# Nanobody mutations against a DUF192 domain-containing protein

The target was a DUF192 domain-containing protein from Alphaproteobacteria.

Target sequence (possibly one domain of the protein): MILHTASGVHRIDIEVAESDQEKAYGLMFRRSLGDDQGMLFPYPTAHEITMWMRNTFIPLDMIFIRADGIVHRVETDTEPHSERIIGSQGDVTGVLEMKAGSARRLGIKPGDRVEHSHFKAAAKR

Starting nanobody, numbered sequentially rather than by an antibody scheme: QVQLQESGGGLVQAGGSLRLSCAASGSTSSIFISGWYRQAPGKEREFVAGIFSDGSTIYADSVKGRFTISRDNDTVYLQMNSLKPEDTAVYYCAANTNKYGLAHLAFDYWGQGTQVTVSS

Predicted structure:
């Protein structure tokens, strides 16, 4: 996966949660993630997506990505074990989870572009 | 709407077995995953086991090899073998009907709980 941010172009090694079982499991029980590692949650249809941190031991950054690969929203520094519902606040087709601090380190913000085969390239306007 | 009712809790000696049941009613065809959480006094609720609509299962490491989740129609079972005092908790049946809110085993429907007490 390639991220285009104000700080440059970044390569992220991702696991892909394709099945509903893989999505349900997510990053639960993980004790560590590498700096340029993450998990992509791909969805076939744009929808409001909700996440929580139950059974999740490491703090995460959650990047909500629209069907055209544009970052819609970033939730940073999620609290381990929290039952607080974290929503995409709009229709998205993907969520990228990285260890907390990754969004700040890479400069990931709403409007940034994500390259991956799951996302259709946005038409240039 | 979905309603969940647990049964089968009780007092058992360490090394013993119990079988919990969870009967689901209402819009049960929309259930995507059913499962069990437990909560000991003064602790956070923790995931125990889950079963998806396709029959695949997931277990917490603390119960793997001792507990078995299964489903027959709208009833989910938890077979608990080799019980330990640490398994003492209120066991909650849970279900999720929203696959866009599944991540990290989120559940939108909960039962009232059944007490399991394992004496040493």
């Amino acid at each position: 996966m390639i991220l285009h941010t104000a700080s440059g172009v970044h390569r992220i090694d991702i696991e892909v949660a394709e099945s509903d079982q893989e999505k349900a499991y997510g990053l639960m029980f993980r004790r560590s993630l590498g700096d340029d590692q993450g998990m992509l949650f791909p969805y076939p249809t744009a929808h409001e997506i909700t996440m929580w941190m139950r059974n999740t031991f490491i703090p995460l950054d959650m990047i909500f990505i629209r069907a055209d690969g544009i970052v819609h929203r970033v939730e940073t520094d999620t609290e381990p074990h929290s039952e607080r519902i974290i929503g995409s606040q709009g229709d998205v087709t993907g969520v990228l989870e990285m260890k907390a601090g990754s969004a700040r380190r890479l400069g990931i913000k709403p409007g940034d572009r994500v390259e991956h085969s799951h996302f259709k390239a946005a038409a240039k306007r | 709407q979905v309603q969940l009712q647990e049964s089968g809790g009780g007092l058992v000696q360490a090394g013993g077995s119990l079988r919990l049941s969870c009967a689901a009613s209402g819009s049960t065809s929309s259930i995507f995953i059913s499962g069990w959480y437990r909560q000991a006094p003064g602790k956070e609720r923790e995931f125990v086991a889950g079963i998806f609509s396709d029959g695949s299962t997931i277990y917490a490491d603390s119960v793997k090899g001792r507990f078995t989740i299964s489903r027959d129609n709208d009833t989910v079972y938890l077979q608990m073998n080799s019980l330990k005092p640490e398994d003492t908790a209120v066991y909650y049946c849970a279900a999720n009907t929203n696959k866009y809110g599944l991540a990290h085993l989120a559940f939108d429907y909960w039962g009232q709980g059944t007490q399991v007490t394992v004496s040493s």

All structures and outcomes described here were predicted by computation, and none was measured in an experiment.

## 1. L102→I

The L102→I candidate ranked about level with the starting design, which remained the running best. In the binder's CDR3 loop, leucine lay against the target's D20 and A24, and isoleucine did the same. This helical surface appeared to accept either branching pattern in an aliphatic side chain of that size.

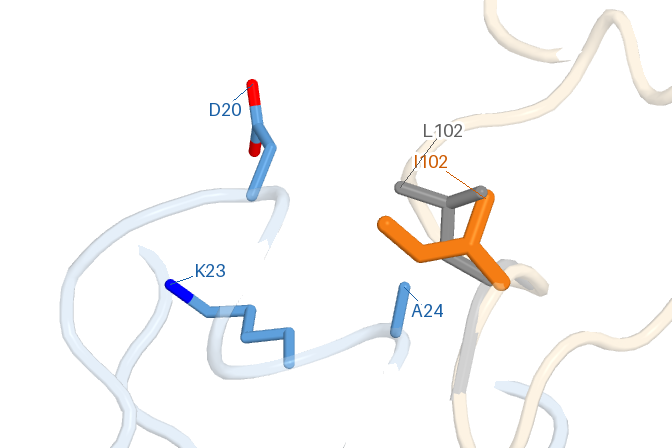
L102→I beside target D20, K23 and A24, with the old side chain in gray, the new one in orange and the target's residues in blue. In every panel, a dashed line is a polar contact in that particular model; some don't hold up in repeat predictions, and the text doesn't count them.

## 2. F32→Y

F32→Y in CDR1 left the ranking essentially unchanged and was not kept. Phenylalanine had rested on target D20, whereas tyrosine only grazed it, and the hydrogen bond from binder S56 to target Q21 disappeared. The added hydroxyl brought no new interaction, and the lost contacts carried no evident cost.

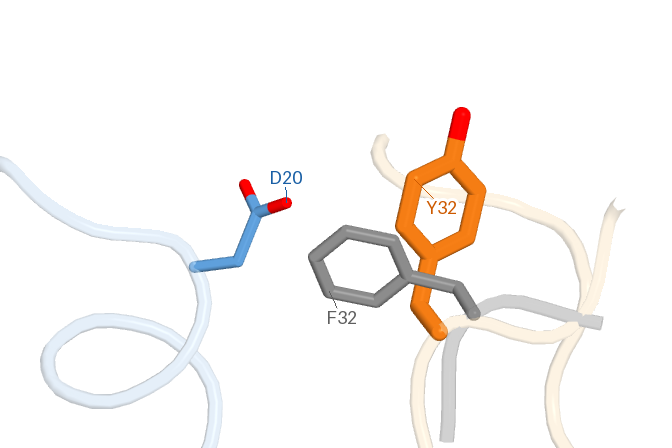
F32→Y, shown with target D20.

## 3. H104→L

With H104→L in CDR3, the candidate ranked far lower than the running best. The histidine had lain against target G26 and M28, and its side chain had hydrogen-bonded to T56, E97 and the backbone of L27 and W52. Its own backbone had bonded to target A24 and W52.

The leucine variant could not be placed reliably on the target, so its contacts were unknown. Leucine has no side-chain donor or acceptor, and the loss of this polar network was a likely cause.

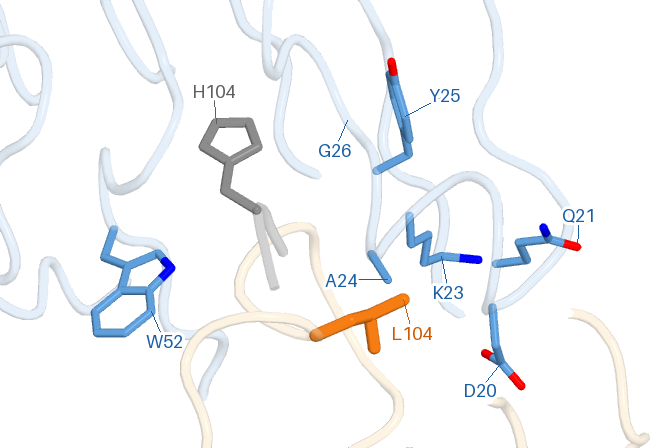
H104→L, with the variant laid onto the earlier design's pose, among target D20, Q21, K23, A24, Y25, G26 and W52.

## 4. F32→I

The F32→I candidate was predicted to bind more tightly and became the running best. Isoleucine touched target D20 just as phenylalanine had, so the contacts did not explain the gain. A smaller, β-branched residue may have suited the local shape of CDR1 better than an aromatic ring.

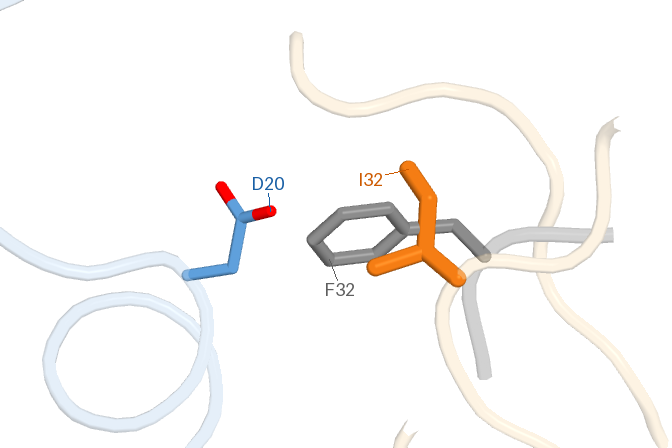
F32→I next to target D20.

## 5. F52→L

F52→L in CDR2 lowered the ranking and was discarded. The phenylalanine ring had spanned D20, Q21 and A24 along the target's helix. Leucine retained D20 and Q21 but no longer reached A24, and binder D54 lost its hydrogen bond to target Q21. The broad ring probably covered the helix more fully and helped hold the neighboring part of CDR2 in position.

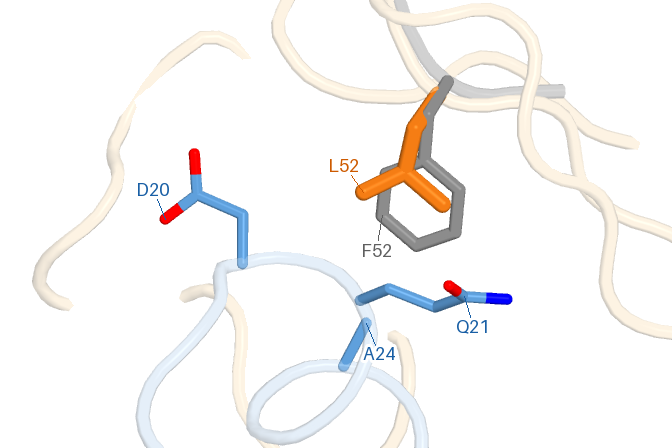
F52→L alongside target D20, Q21 and A24.

## 6. Y100→S

The CDR3 mutation Y100→S was predicted to weaken binding greatly. Tyrosine had nestled against Y43, H47 and I49 in a target loop while forming a main-chain hydrogen bond with T50. Serine preserved that bond and the I49 contact but was too short to meet Y43 and H47.

Binder K99 gained a salt bridge with target D20, which evidently did not compensate. The result suggested that the large side chain at position 100 mattered in addition to its backbone, and Y100 was retained.

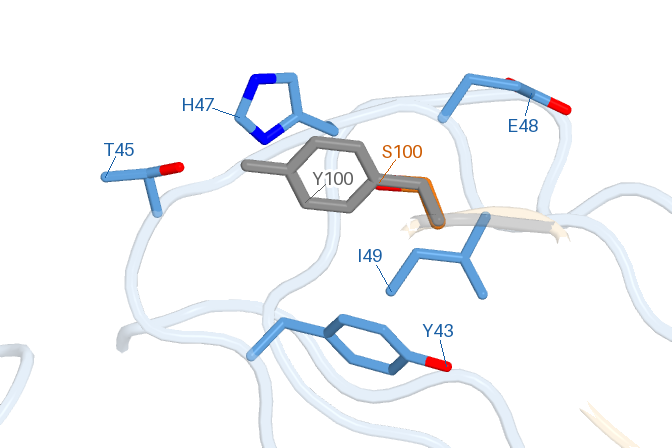
Y100→S with target Y43, T45, H47, E48 and I49.

## 7. H104→R

H104→R ranked far below the running best. The prediction gave no dependable binding arrangement to compare with the histidine's network around target L27, W52, T56 and E97. Arginine can donate hydrogen bonds and might in principle pair with E97, but it is much longer than histidine and cannot accept them through its side chain. Together with the leucine result, this suggested that the site required a particular size and bonding geometry.

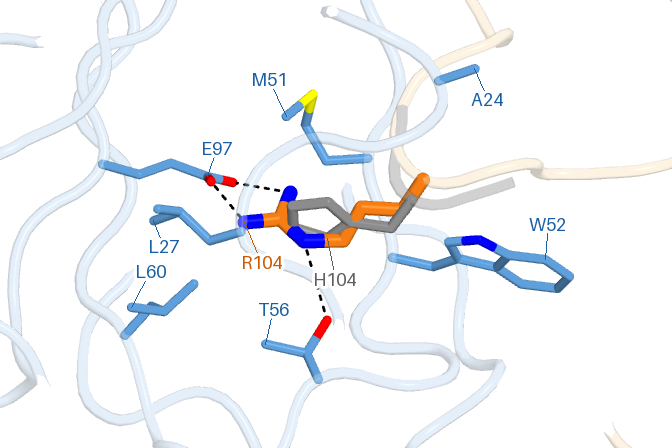
H104→R, drawn with target A24, L27, M51, W52, T56, L60 and E97.

## 8. I32→V + Y100→E + H104→R

Combining I32→V + Y100→E + H104→R gave a far lower rank, and none of these mutations was carried forward. The original residues had engaged target D20, the Y43–T50 loop and the polar site around T56 and E97, respectively, but the variant's position on the target was uncertain. H104→R had caused a similar drop alone and could have accounted for this one. The separate effects of shortening the CDR1 residue and replacing the tyrosine ring with a carboxylate could not be determined.

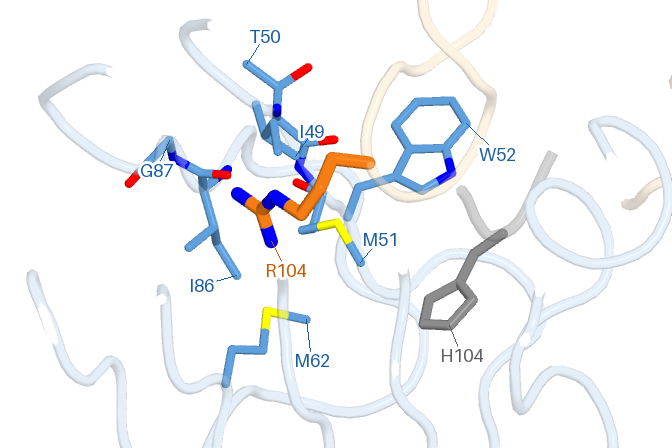
H104→R, with the variant laid onto the earlier design's pose, near target I49, T50, M51, W52, M62, I86 and G87.

## 9. G101→L

The G101→L candidate was predicted to bind more weakly, so glycine stayed. Both residues made only glancing contact with target T50, which left the decline unexplained by contacts. Glycine permits backbone angles that are unfavorable for leucine, and CDR3 may have needed that freedom beside Y100.

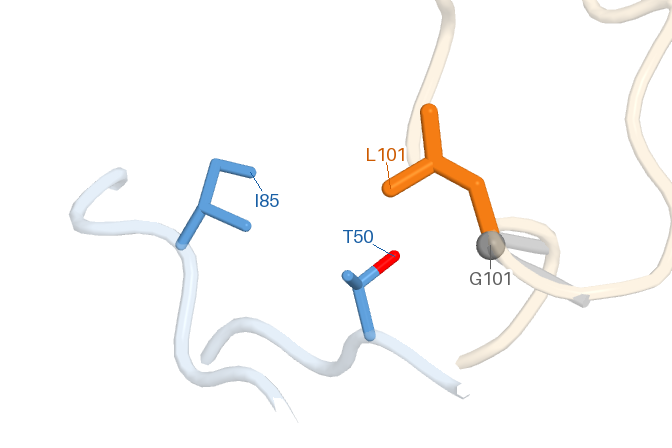
G101→L near target T50 and I85.

## 10. I33→E

I33→E in CDR1 sent the candidate far down the ranking. Isoleucine had made no consistent contact with the target, yet the glutamate variant had no well-defined placement in the complex. One possible explanation was that I33 supported the nanobody's own loops through hydrophobic packing, which a charged side chain would disturb. The running best was unchanged.

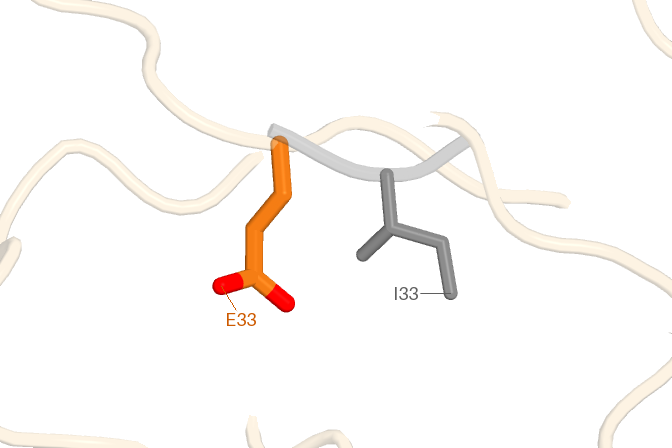
I33→E, with no target residue close enough to be drawn.

## 11. A106→L

With A106→L in CDR3, the candidate was predicted to bind more tightly and replaced the running best, which now carried I32 and L106. Alanine had touched only target W52, whereas leucine extended across T50, M51, W52 and I85. Binder Y37 and H104 also gained packing against W52. The larger aliphatic side chain probably filled a mostly nonpolar space that alanine had left open.

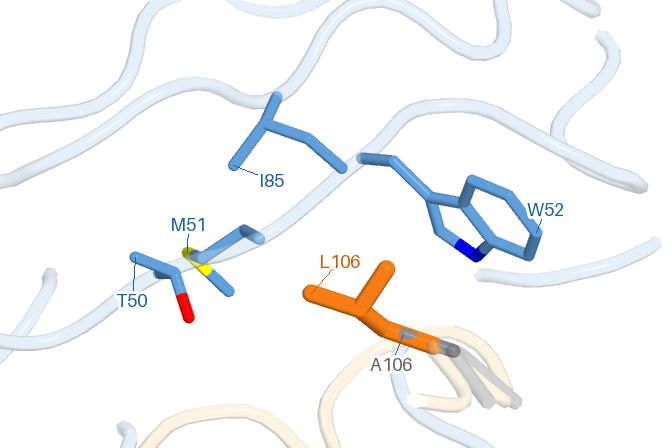
A106→L against target T50, M51, W52 and I85.

## 12. L106→Y

L106→Y ranked lower than the running best, and leucine was kept. Tyrosine still met target W52 and I85 but gave up T50 and M51, while the binder's framework residue W110 lost contact with W52. Added bulk was therefore not sufficient at this position. The branched leucine seemed to fit the surface better than either a methyl group or a long, flat ring.

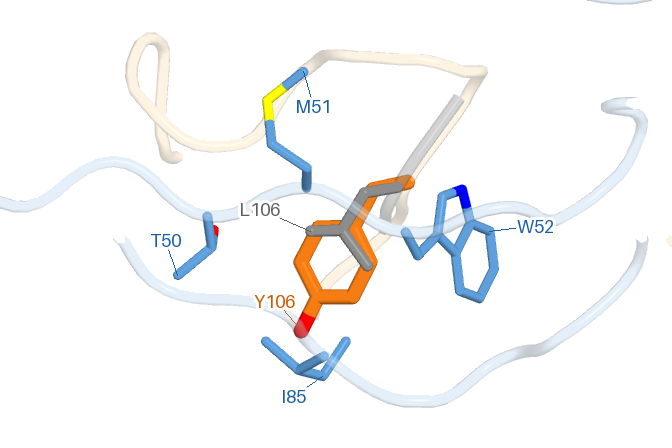
L106→Y with target T50, M51, W52 and I85.

## 13. L102→I

Applied to the design carrying I32 and L106, L102→I again made no appreciable difference to the rank and was not adopted. Leucine had contacted target D20 and A24, while isoleucine this time contacted only A24. The D20 contact from this position thus appeared to be dispensable.

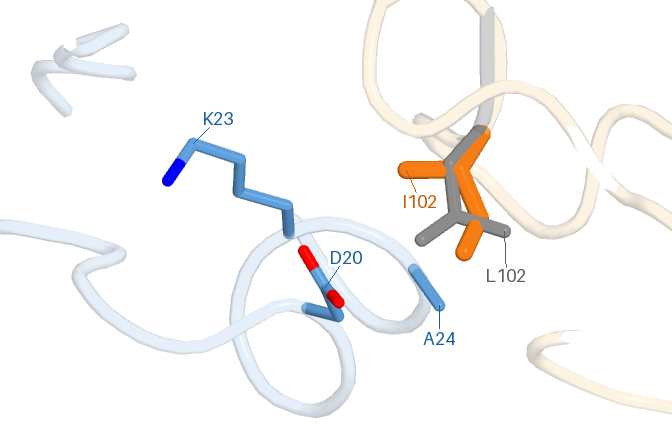
L102→I beside target D20, K23 and A24.

## 14. H104→D + L105→M + L106→Y

The CDR3 combination H104→D + L105→M + L106→Y was predicted to bind far more weakly and was discarded. Aspartate kept contact with target A24, W52 and T56 and added a backbone hydrogen bond to N55. However, it lacked the histidine's packing with G26 and M28 and its side-chain bonds to E97 and the backbone of L27 and W52.

M105 reproduced the leucine's contacts with target A24 and M28, while Y106 again lost T50 and M51. In the framework, binder R45 lost its salt bridge to target E83, and binder W110 parted from W52. L106→Y had already ranked lower alone, and the thinner network at 104 plausibly added to the loss, although its share was not isolated.

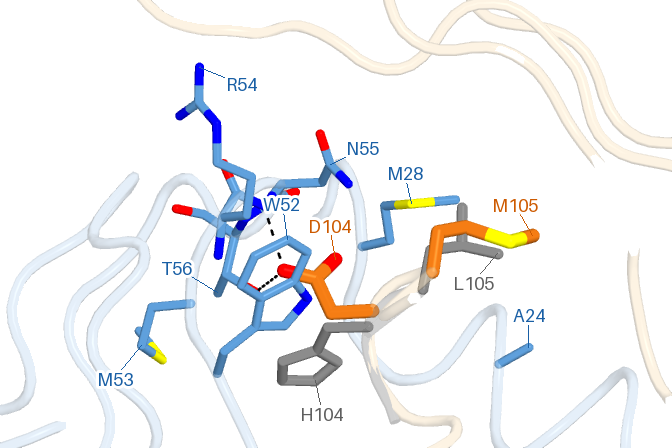
H104→D and L105→M among target A24, M28, W52, M53, R54, N55 and T56.

## 15. A103→E

A103→E in CDR3 ranked on a par with the running best, which stayed as it was. Glutamate kept the alanine's contacts with target F41 and M51 and added a hydrogen bond to Y43, but it also placed a negative charge close to target E97. Nearby, binder L102 gained contact with target K23, and the backbone of binder L105 bonded to target W52. These gains may have been offset by charge repulsion and the cost of removing water from the carboxylate.

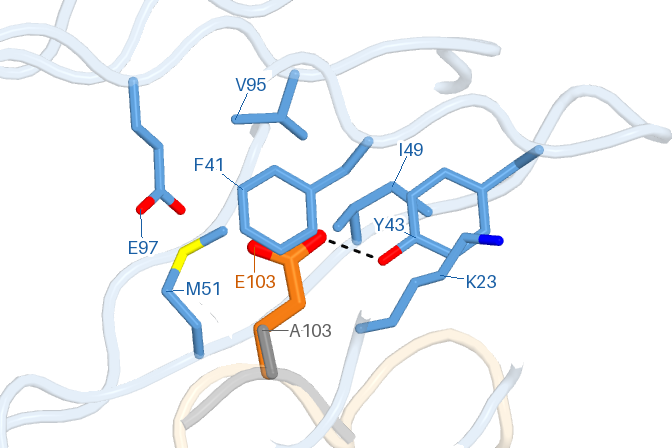
A103→E surrounded by target K23, F41, Y43, I49, M51, V95 and E97.

## 16. F52→L + Y100→W + F107→Y

A lower rank followed F52→L + Y100→W + F107→Y, and the set was not kept. As before, L52 fell short of target A24, and binder D54 lost its bond to Q21. W100 preserved the tyrosine's contacts with target Y43, H47, I49 and T50. In CDR3, Y107 brushed target W52, where phenylalanine had made no stable target contact.

Binder Y37 and H104 lost packing against W52, while binder L102 gained target K23. Since F52→L had ranked lower by itself, the decline could not be assigned to either aromatic exchange.

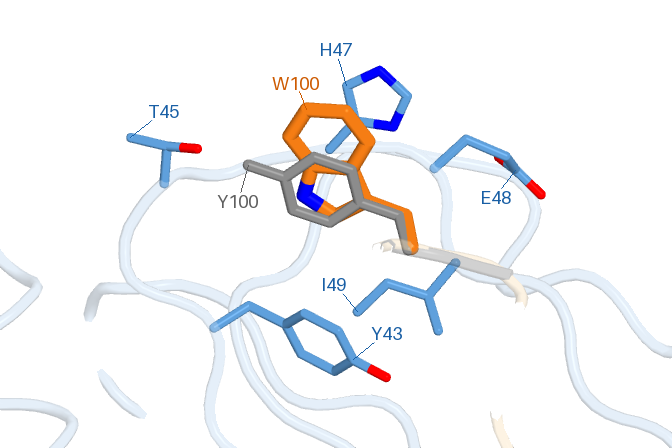
Y100→W with target Y43, T45, H47, E48 and I49.

## 17. L102→I + A103→E + L105→F

The candidate with L102→I + A103→E + L105→F was predicted to bind far more tightly and became the running best. I102 lay against target D20 and K23 in place of D20 and A24. E103 again added a hydrogen bond to target Y43 while contacting F41 and M51 and sitting near E97. F105 retained the leucine's interactions with target A24 and M28, extended to Y25 and gained a backbone hydrogen bond to W52.

In the framework, binder F47 gained packing with target M28 and F29, and binder E44 formed a hydrogen bond to target H81. Binder I32 lost contact with D20.

L102→I and A103→E had each been neutral alone, which pointed to the wider nonpolar surface of F105 or to cooperation among the mutations. Because L105→F was not tested separately, these explanations could not be distinguished.

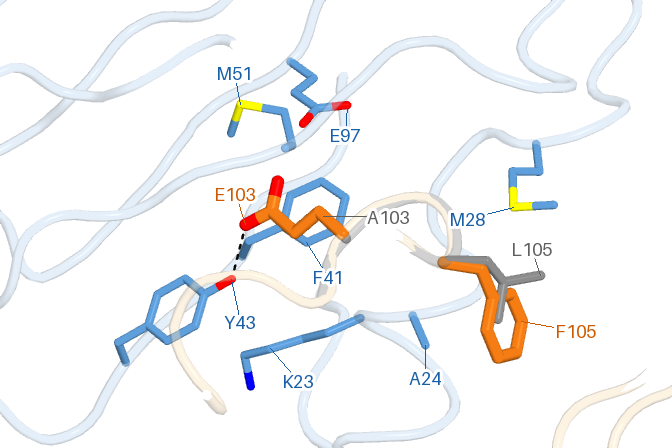
A103→E and L105→F with target K23, A24, M28, F41, Y43, M51 and E97.

## Final design and target preferences

The best design overall was candidate 17, which carried F32→I + L102→I + A103→E + L105→F + A106→L. It ranked far higher than the starting nanobody, and its interface was predicted with confidence.

Final sequence: QVQLQESGGGLVQAGGSLRLSCAASGSTSSIIISGWYRQAPGKEREFVAGIFSDGSTIYADSVKGRFTISRDNDTVYLQMNSLKPEDTAVYYCAANTNKYGIEHFLFDYWGQGTQVTVSS

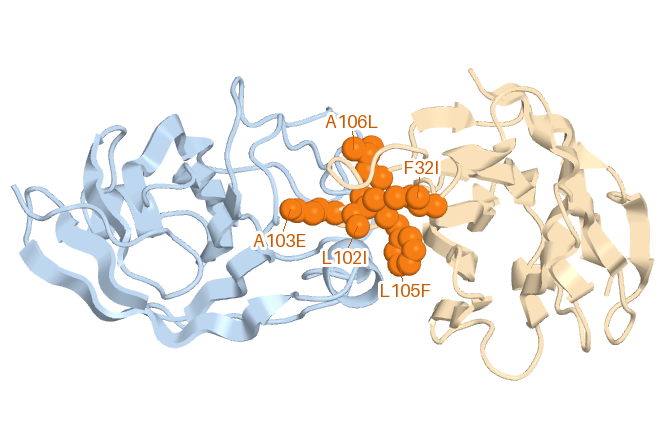
The whole final complex, with the target in pale blue, the binder in pale orange and the side chains that differ from the start as orange spheres.

The predictions favored an interface centered on CDR3, with histidine at binder position 104 bonding to target T56, E97 and the surrounding backbone. They favored a large aromatic at 100 against the target's Y43–I49 loop, phenylalanine at 52 across the D20–A24 helix, and leucine at 106 over target T50, M51, W52 and I85. The highest-ranked arrangement also placed phenylalanine at 105 against target A24, Y25 and M28, together with I102 and E103, although positions 102 and 103 tolerated either residue tried. Binder framework residues Y37, E44, R45, F47 and W110 extended the modelled interface but were never varied.

The predictions also favored isoleucine at 32 and 33 and glycine at 101, despite their sparse contact with the target. They argued against replacing H104, shrinking the aromatics at 52 or 100, putting glutamate at 33, adding leucine's bulk at 101 or enlarging L106 to tyrosine.